# Shaping a helical minibinder against a YybH family protein

The target, a YybH family protein from Edaphobacter aggregans, has this sequence: MHAKLPEEVDSLFFEAMNQGDIDAAVAFHEPTARWLQQSGKIISGLPDIRTELLGFLALKPKFTAEITALASGDENVALTRSTWSLMGTDANGQPVTMGAKSTEVVRRQSDGTWLFAIIAPGAD

The 67-residue starting binder is: SEDEEIKEIYDEILDALEDIIEKRGNDDEDIEELLEQLEYMRRDAEENGGFAALARLQAVVRKYFGR

Modelled complex:
């Protein structure tokens, strides 16, 4: 599945996570993508992004998300915002819920598909 | 440094937002006021560091997304 619109990067990413498809989930990120965590920690590049996403997948999560895109006048860049939640199960078998609002920069690639360039979850 | 890298990422987000604001022009909000707010945010990050600027990111982005 390839994103043809900016907001599809988010929706297809969450769909891949709901399917446990780590390869697809990682593939929605540029090779140089940066995940700027609220703590100030920066996760850079696909191997480290994969490690973080595997942490989420260990919860066997069910994501839901509301997604809005703001397109720039530069056809190759857009901002997306996702308000997401997940329900899952921790290693002890206890239910887990999480949620956040995230701002993302997405970029159109040379083949016309879109990928995450920056992911910035934040406190609200 | 890590703080400089955070500032670079922050500036990239603000660049995208600024372009969106300039291209939309005719929304109900005062475009001049919004651009002045972005300039303030850039200076704030430069003076007080990327960590301080990160804490404000969601509130500012929410204003432009309406939530």

The site is a stretch of the target's β-strands and neighboring loops. Initially, binder helix 1 lays Ile6, Ile9, Ile13, Leu17 and Ile20 across a largely nonpolar surface that includes target Leu36, Ile42, Ile118, Leu79 and Leu70. Helix 3 adds packing, a hydrogen bond to target Arg81 and a salt bridge with target Asp124.

Every structure and binding verdict here comes from computation rather than experiment. Each step is compared with the working design, the best so far. Residues belong to the binder unless marked as the target's.

## Step 1: E5R and R67Q

With E5R and R67Q, the binder is inferior by the score. Glu5 in helix 1 had rested on target Ile42, while the terminal Arg67 only grazed the target. Both swaps alter charge, but the variant has no reliable pose to show which matters.

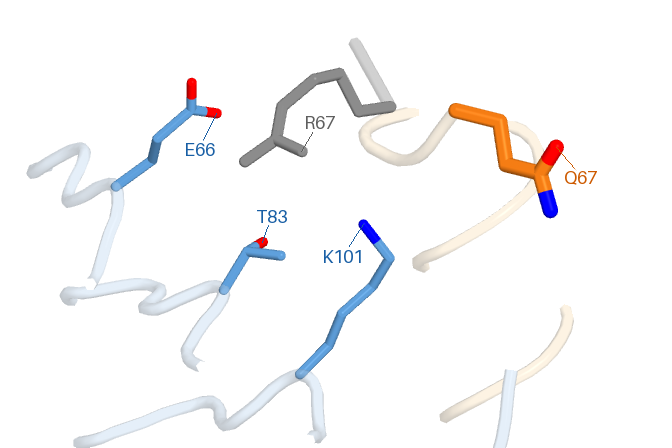
R67Q, overlaid on the earlier pose near target Glu66, Thr83 and Lys101, with the old side chain gray, the new one orange and target residues blue. Here and below, any dashes link polar atoms that lie close in one sampled model; the description keeps to bonds found in a majority of the models.

## Step 2: I9V and Q58H

Combining I9V and Q58H gives weaker predicted binding and an uncertain placement. Ile9 had packed against target Arg34, Leu36, Ile42 and Ile118, and Gln58 had hydrogen-bonded to target Arg81. Valine's shorter reach or histidine's stiffer ring could be responsible.

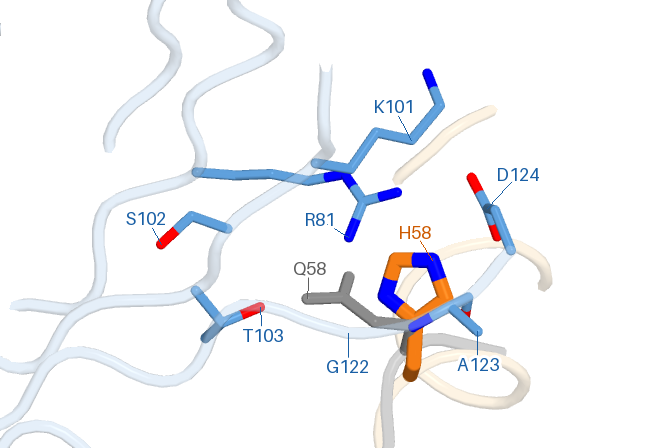
Q58H, overlaid on the earlier pose near target Arg81, Lys101 and Gly122.

## Step 3: A16Q

A16Q alone is inferior by the score. Ala16 in helix 1 lay just within reach of target Val77 and Leu79. A long polar side chain may fit poorly beside these hydrophobic residues, although no dependable pose confirms this.

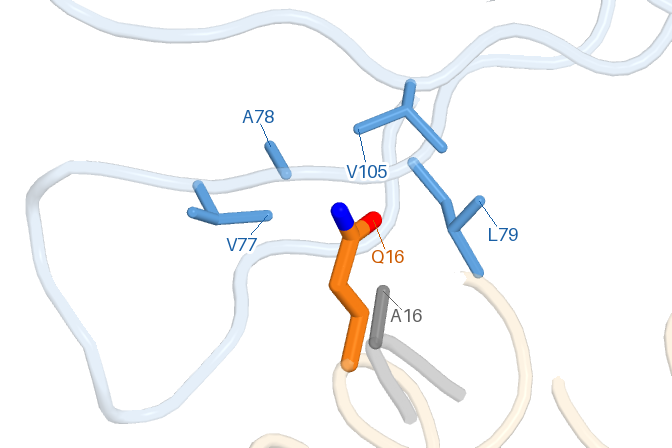
A16Q, overlaid on the earlier pose near target Val77, Leu79 and Val105.

## Step 4: I9T, E12Q, A16E and I20F

Together, I9T, E12Q, A16E and I20F are predicted to bind more weakly. Ile9 and Glu12 had shared target Ile118, and Ile20 had covered target Leu70, Ala71 and Leu79. The swaps bring polarity, charge and bulk to this face of helix 1, and without a trustworthy pose their effects cannot be separated.

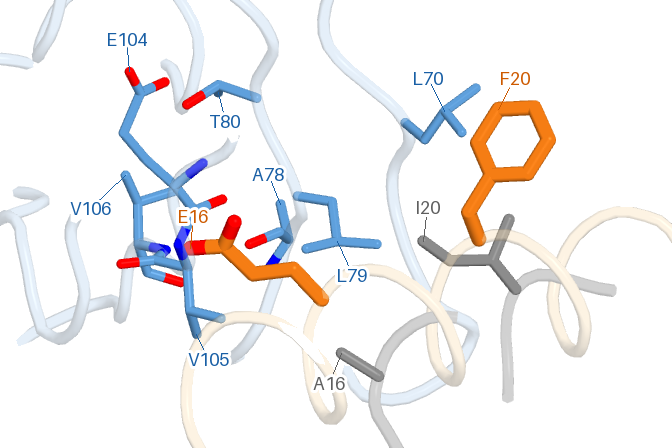
I20F and A16E, overlaid on the earlier pose near target Leu70, Leu79 and Val105.

## Step 5: A16D

The single swap A16D also proves inferior by the score, with no settled pose. Aspartate is shorter than glutamine but charged, and costly to strip of water. The results so far suggest that polar groups suit the surface near target Val77 and Leu79 poorly.

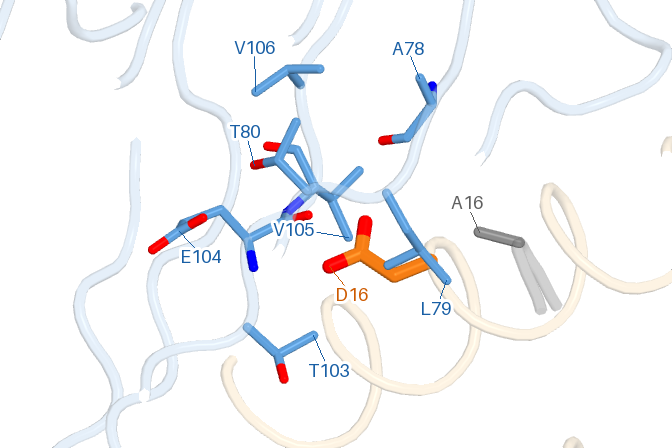
A16D, overlaid on the earlier pose near target Leu79, Thr103 and Val105.

## Step 6: E5Q, L17V, I20L and F51A

For E5Q, L17V, I20L and F51A, the prediction is weaker binding. Leu17 and Ile20 had both met target Leu79, and Phe51 had lain on target Gly40. Shrinking residues 17 and 51 may remove useful packing, but the new placement is too uncertain to tell. The starting binder remains the working design.

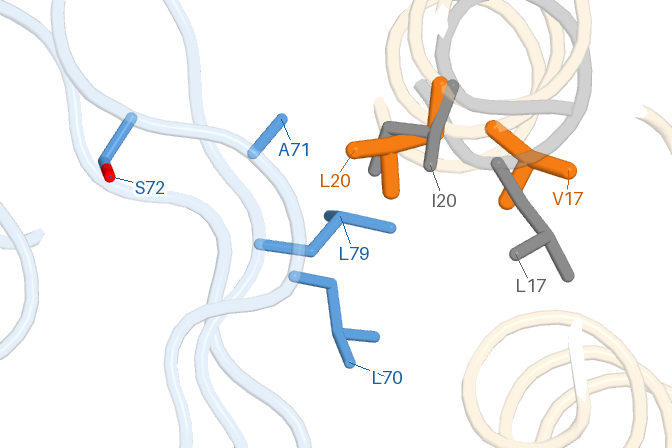
I20L and L17V near target Leu70, Ala71, Ser72 and Leu79.

## Step 7: E2D

E2D is superior by the score and enters the working design. Glu2, at the start of helix 1, had skimmed target Gly40, Lys41 and Ile42, whereas Asp2 makes no lasting contact.

Elsewhere, Phe51 gains target Pro121, Leu54 gains target Ala120, and the Arg67 backbone hydrogen-bonds to target Arg81. Ile6 and Ile9 lose some packing. The benefit appears indirect, and the contacts do not explain how it arises.

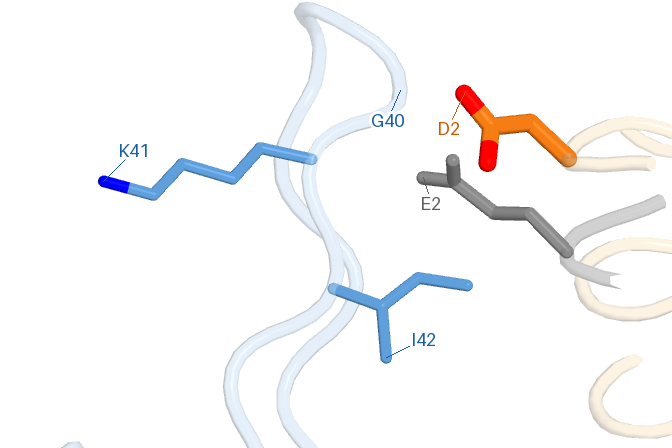
E2D near target Gly40, Lys41 and Ile42.

## Step 8: I6T and I13L

The pair I6T and I13L is predicted to bind far more weakly, and its position is unresolved. Ile6 had packed on target Leu36, and Ile13 on target Val105 and Ile118. Threonine adds a hydroxyl at a greasy contact, while leucine moves the side chain's branch point. Either could spoil the fit.

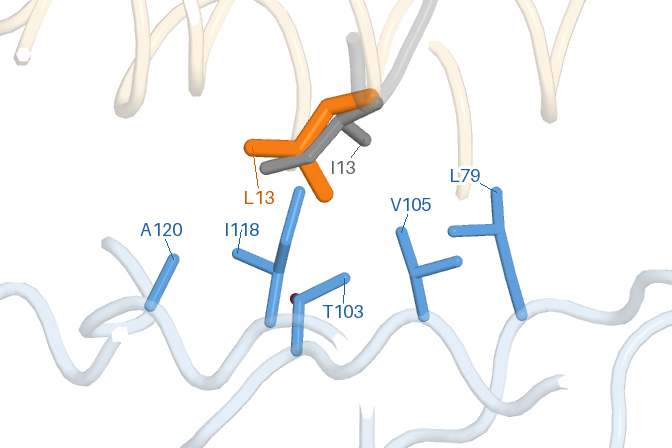
I13L near target Leu79, Val105 and Ile118.

## Step 9: A16S, K23A, R24H and F65W

A variant carrying A16S, K23A, R24H and F65W is inferior by the score. The binder shifts, and residue 16 trades target Val105 for target Leu79. Residue 23 stays marginal, while His24 and Trp65 lose their predecessors' contacts with target Ser72 and Leu70, respectively. Glu8 gains a salt bridge with target Arg34, which apparently cannot offset reduced packing along helix 3.

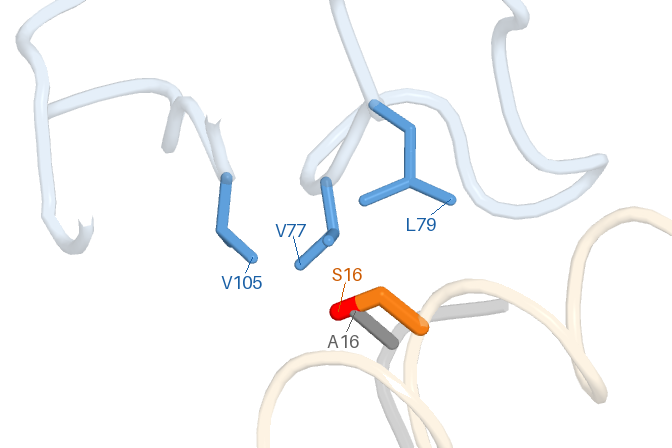
A16S near target Val77, Leu79 and Val105.

## Step 10: F51Q, A55Y, V61Q and R62Y

F51Q, A55Y, V61Q and R62Y, all in helix 3, yield a binder predicted to bind far more tightly. All four are carried forward.

Phe51 had packed on target Leu36, Gln38, Gly40 and Pro121, and Ala55 on target Ala123. Val61 had brushed target Arg81, and Arg62 had placed a like charge near it. None of the replacements keeps a steady contact.

Instead, the pose changes, and helix 2 engages the target as helix 3 withdraws. Glu33 meets target Leu70 and Asp44 pairs with target Arg81, while in helix 1 Glu8 pairs with target Arg34. This rearrangement probably explains the gain, though no single swap can be credited.

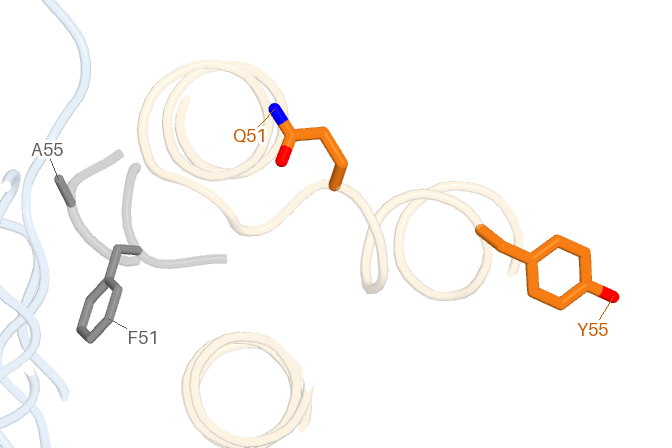
F51Q and A55Y, with the old binder overlaid on the new pose and no target residue close enough to draw.

## Step 11: I13L, L14F, Y40D and D44R

By the score, the set I13L, L14F, Y40D and D44R is far inferior. Leu13 keeps the same partners, and residue 14 stays off the interface. In helix 2, Asp40 meets target Ala123 where Tyr40 had packed on target Arg81.

Arg44 reaches target Pro121 and Gly122, but gives up Asp44's salt bridge with target Arg81 and hydrogen bond to target Thr103. Losing these polar partners is one plausible cause.

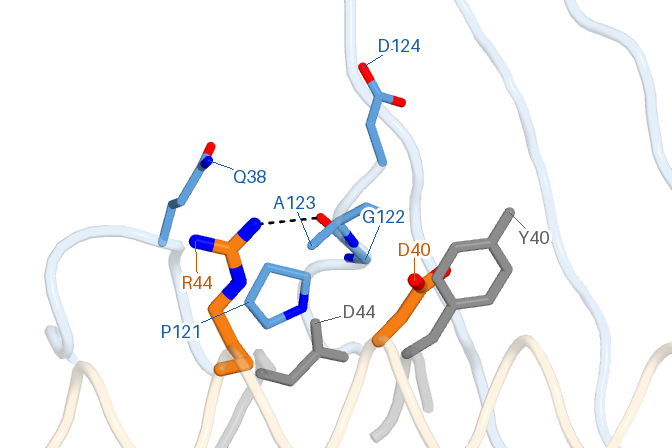
D44R and Y40D near target Gln38, Pro121 and Ala123, with the old binder overlaid on the new pose.

## Step 12: Y10M and D44Y

Y10M with D44Y is predicted to bind more tightly, and both join the working design. The pose shifts again. Met10 only grazes target Leu36, on which Tyr10 had packed.

Tyr44 gives up the aspartate's salt bridge but lies against target Leu36, Gln37, Gln38 and Pro121, and hydrogen-bonds to the backbone of target Gln37. A broad ring with a polar tip seems well matched to this mixed surface, although the swap is not tested alone. In helix 1, Ala16 gains target Leu79 as Leu17 leaves it.

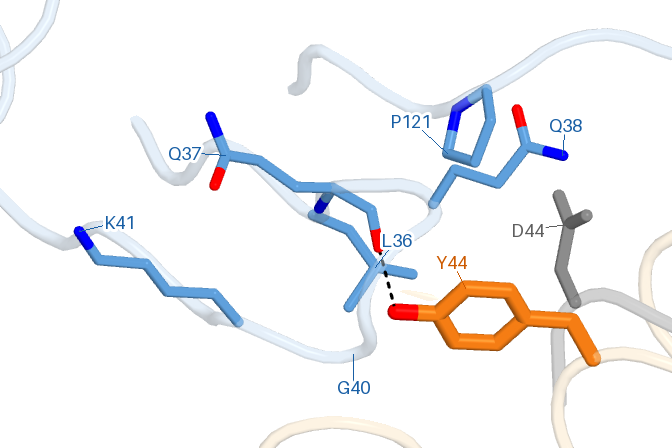
D44Y near target Leu36, Gln37, Gln38 and Pro121, with the old binder overlaid on the new pose.

## Step 13: I20T

I20T leaves the score essentially unchanged and is not kept. Ile20 packs on target Leu70, Ser72 and Leu79, while the smaller threonine retains only the serine. New hydrogen bonds may compensate: one joins the backbones of Asp19 and target Gly73, and another links binder Gln37 to target Arg81.

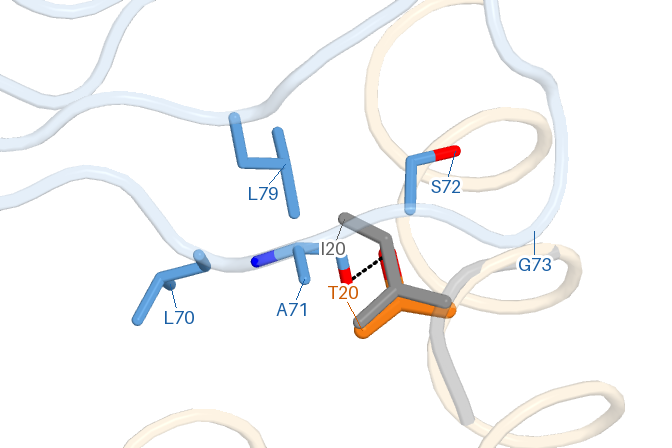
I20T near target Leu70, Ser72 and Leu79.

## Step 14: E12K, I13L, L34R and Y44Q

With E12K, I13L, L34R and Y44Q, predicted binding is much weaker and no credible pose emerges. Glu12 had formed salt bridges with target Arg34 and Arg107, which lysine would be expected to repel. Leu34 had covered target Leu70, a poor partner for a charge, and Gln44 lacks the tyrosine ring. I13L has now appeared in three large losses, but always with other swaps.

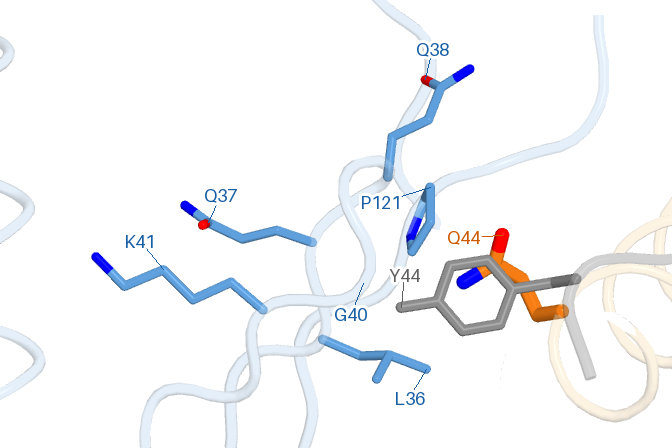
Y44Q, overlaid on the earlier pose near target Leu36, Gln37, Gln38 and Pro121.

## Step 15: K23N and Y44L

K23N plus Y44L is far inferior by the score. Asn23 loses the lysine's contact with target Gly73. Leu44 makes only glancing contact with the tyrosine's partners and cannot supply its hydrogen bond. Although Met41 gains packing on target Leu36 and Ala120, the result suggests that hydrophobicity alone is not enough at position 44.

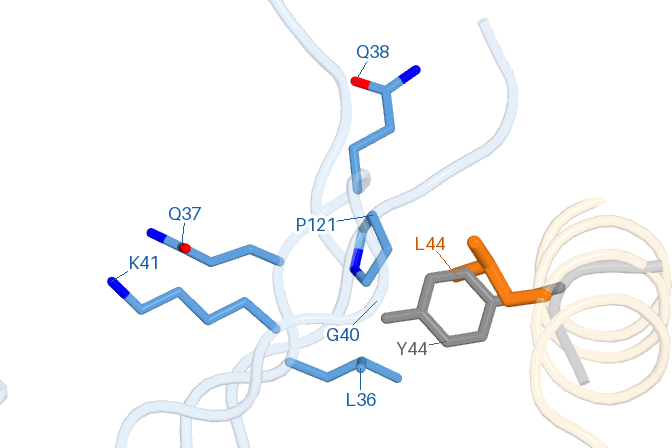
Y44L near target Leu36, Gln37, Gln38 and Pro121.

## Step 16: E12Q, I13F, K23L and Q37R

The combination of E12Q, I13F, K23L and Q37R is expected to bind more weakly. Gln12 hydrogen-bonds to target Arg107 but forms no salt bridges. Phe13 moves from target Val105 and Ile118 to target Leu79 and Thr103, and Leu23 only skims the loop around target Gly73.

Binder Gln37 had hydrogen-bonded to target Thr103 and the backbone of target Pro121 and Ala123. Arginine loses those bonds and brings positive charge beside target Arg81. Poorer electrostatics probably contribute.

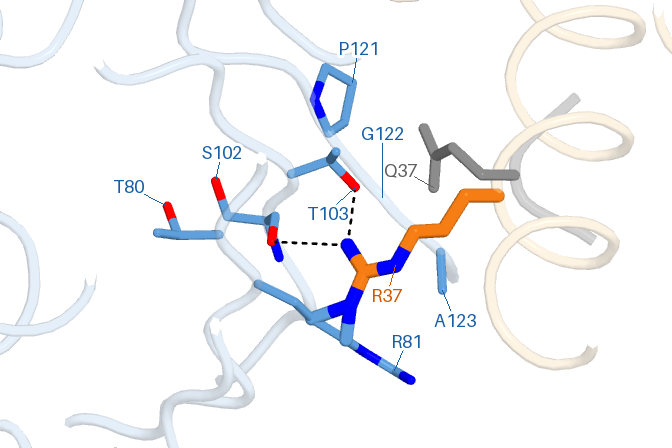
Q37R near target Arg81, Thr103, Pro121 and Ala123.

## Step 17: Y40W

On its own, Y40W is inferior by the score. Tryptophan keeps the tyrosine's packing on target Pro121 and Ala123 and adds target Gly122. However, Tyr44, one helical turn away, loses target Pro121. The larger ring may gain contact at its neighbor's expense.

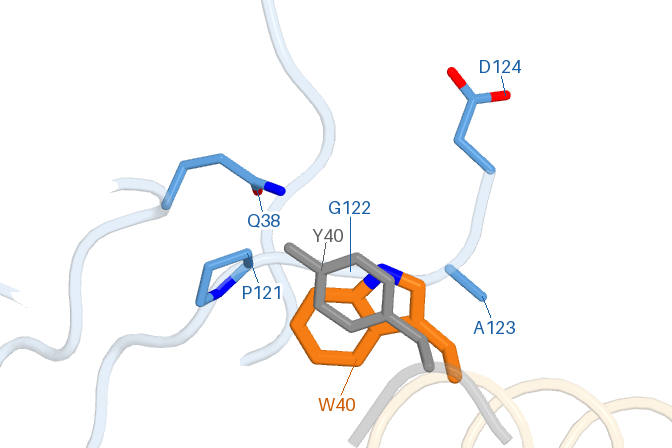
Y40W near target Pro121, Gly122 and Ala123.

## Step 18: D30E and E36K

D30E and E36K make little difference to predicted binding and are not adopted. Glu30 loses the aspartate's contact with target Leu70, while residue 36 remains barely within reach of target Ala123. Both helix 2 positions appear peripheral.

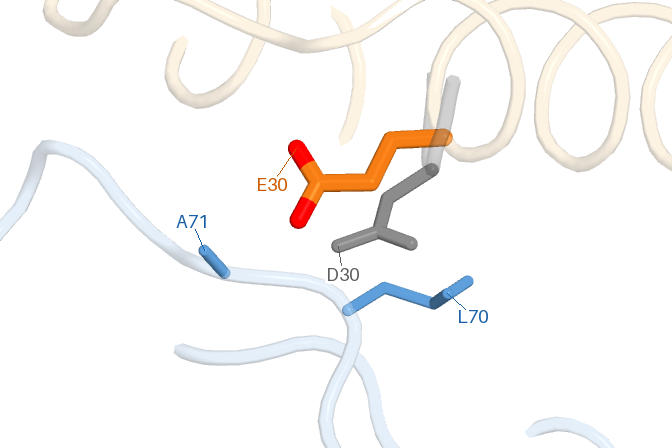
D30E near target Leu70 and Ala71.

## The final design

The best design comes from step 12 and carries E2D, Y10M, D44Y, F51Q, A55Y, V61Q and R62Y. It is far superior to the start by the score, with a confidently modelled interface.

Its sequence is: SDDEEIKEIMDEILDALEDIIEKRGNDDEDIEELLEQLEYMRRYAEENGGQAALYRLQAVQYKYFGR

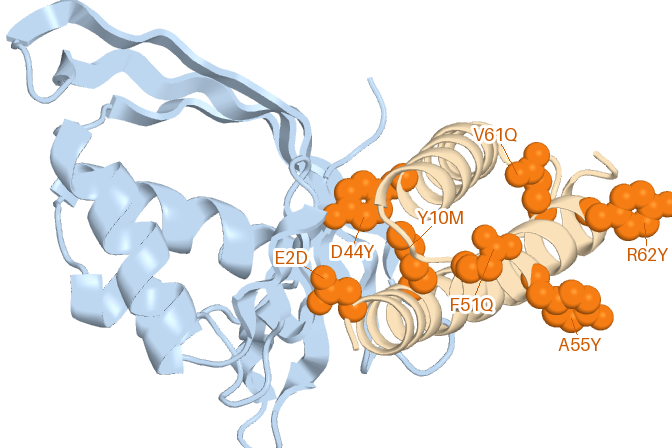
The final complex, with the target pale blue, the binder pale orange and side chains that differ from the start as orange spheres.

## What this target wants

The predictions favor an interface built from helices 1 and 2. Helix 1 supplies hydrophobic packing: Ile9 on target Leu36 and Ile118, Ile13 on target Val105 and Ile118, and a small Ala16 on target Leu79. Acidic side chains at positions 8 and 12 complement target Arg34, with Glu12 also reaching target Arg107. Position 20 accepts isoleucine or threonine.

On helix 2, the favored arrangement places Glu33 by target Arg81 and Leu34 on target Leu70. Glutamine at position 37 hydrogen-bonds to target Thr103 and nearby backbone. Tyrosines at 40 and 44 flank target Pro121, with Tyr44 combining ring packing and a hydrogen bond.

Single swaps argue against tryptophan at 40 and, in the starting pose, glutamine or aspartate at 16. Combined swaps suggest, less firmly, avoiding positive charge at 12, 34 or 37, reshaping Ile13, and replacing Tyr44 with leucine or glutamine.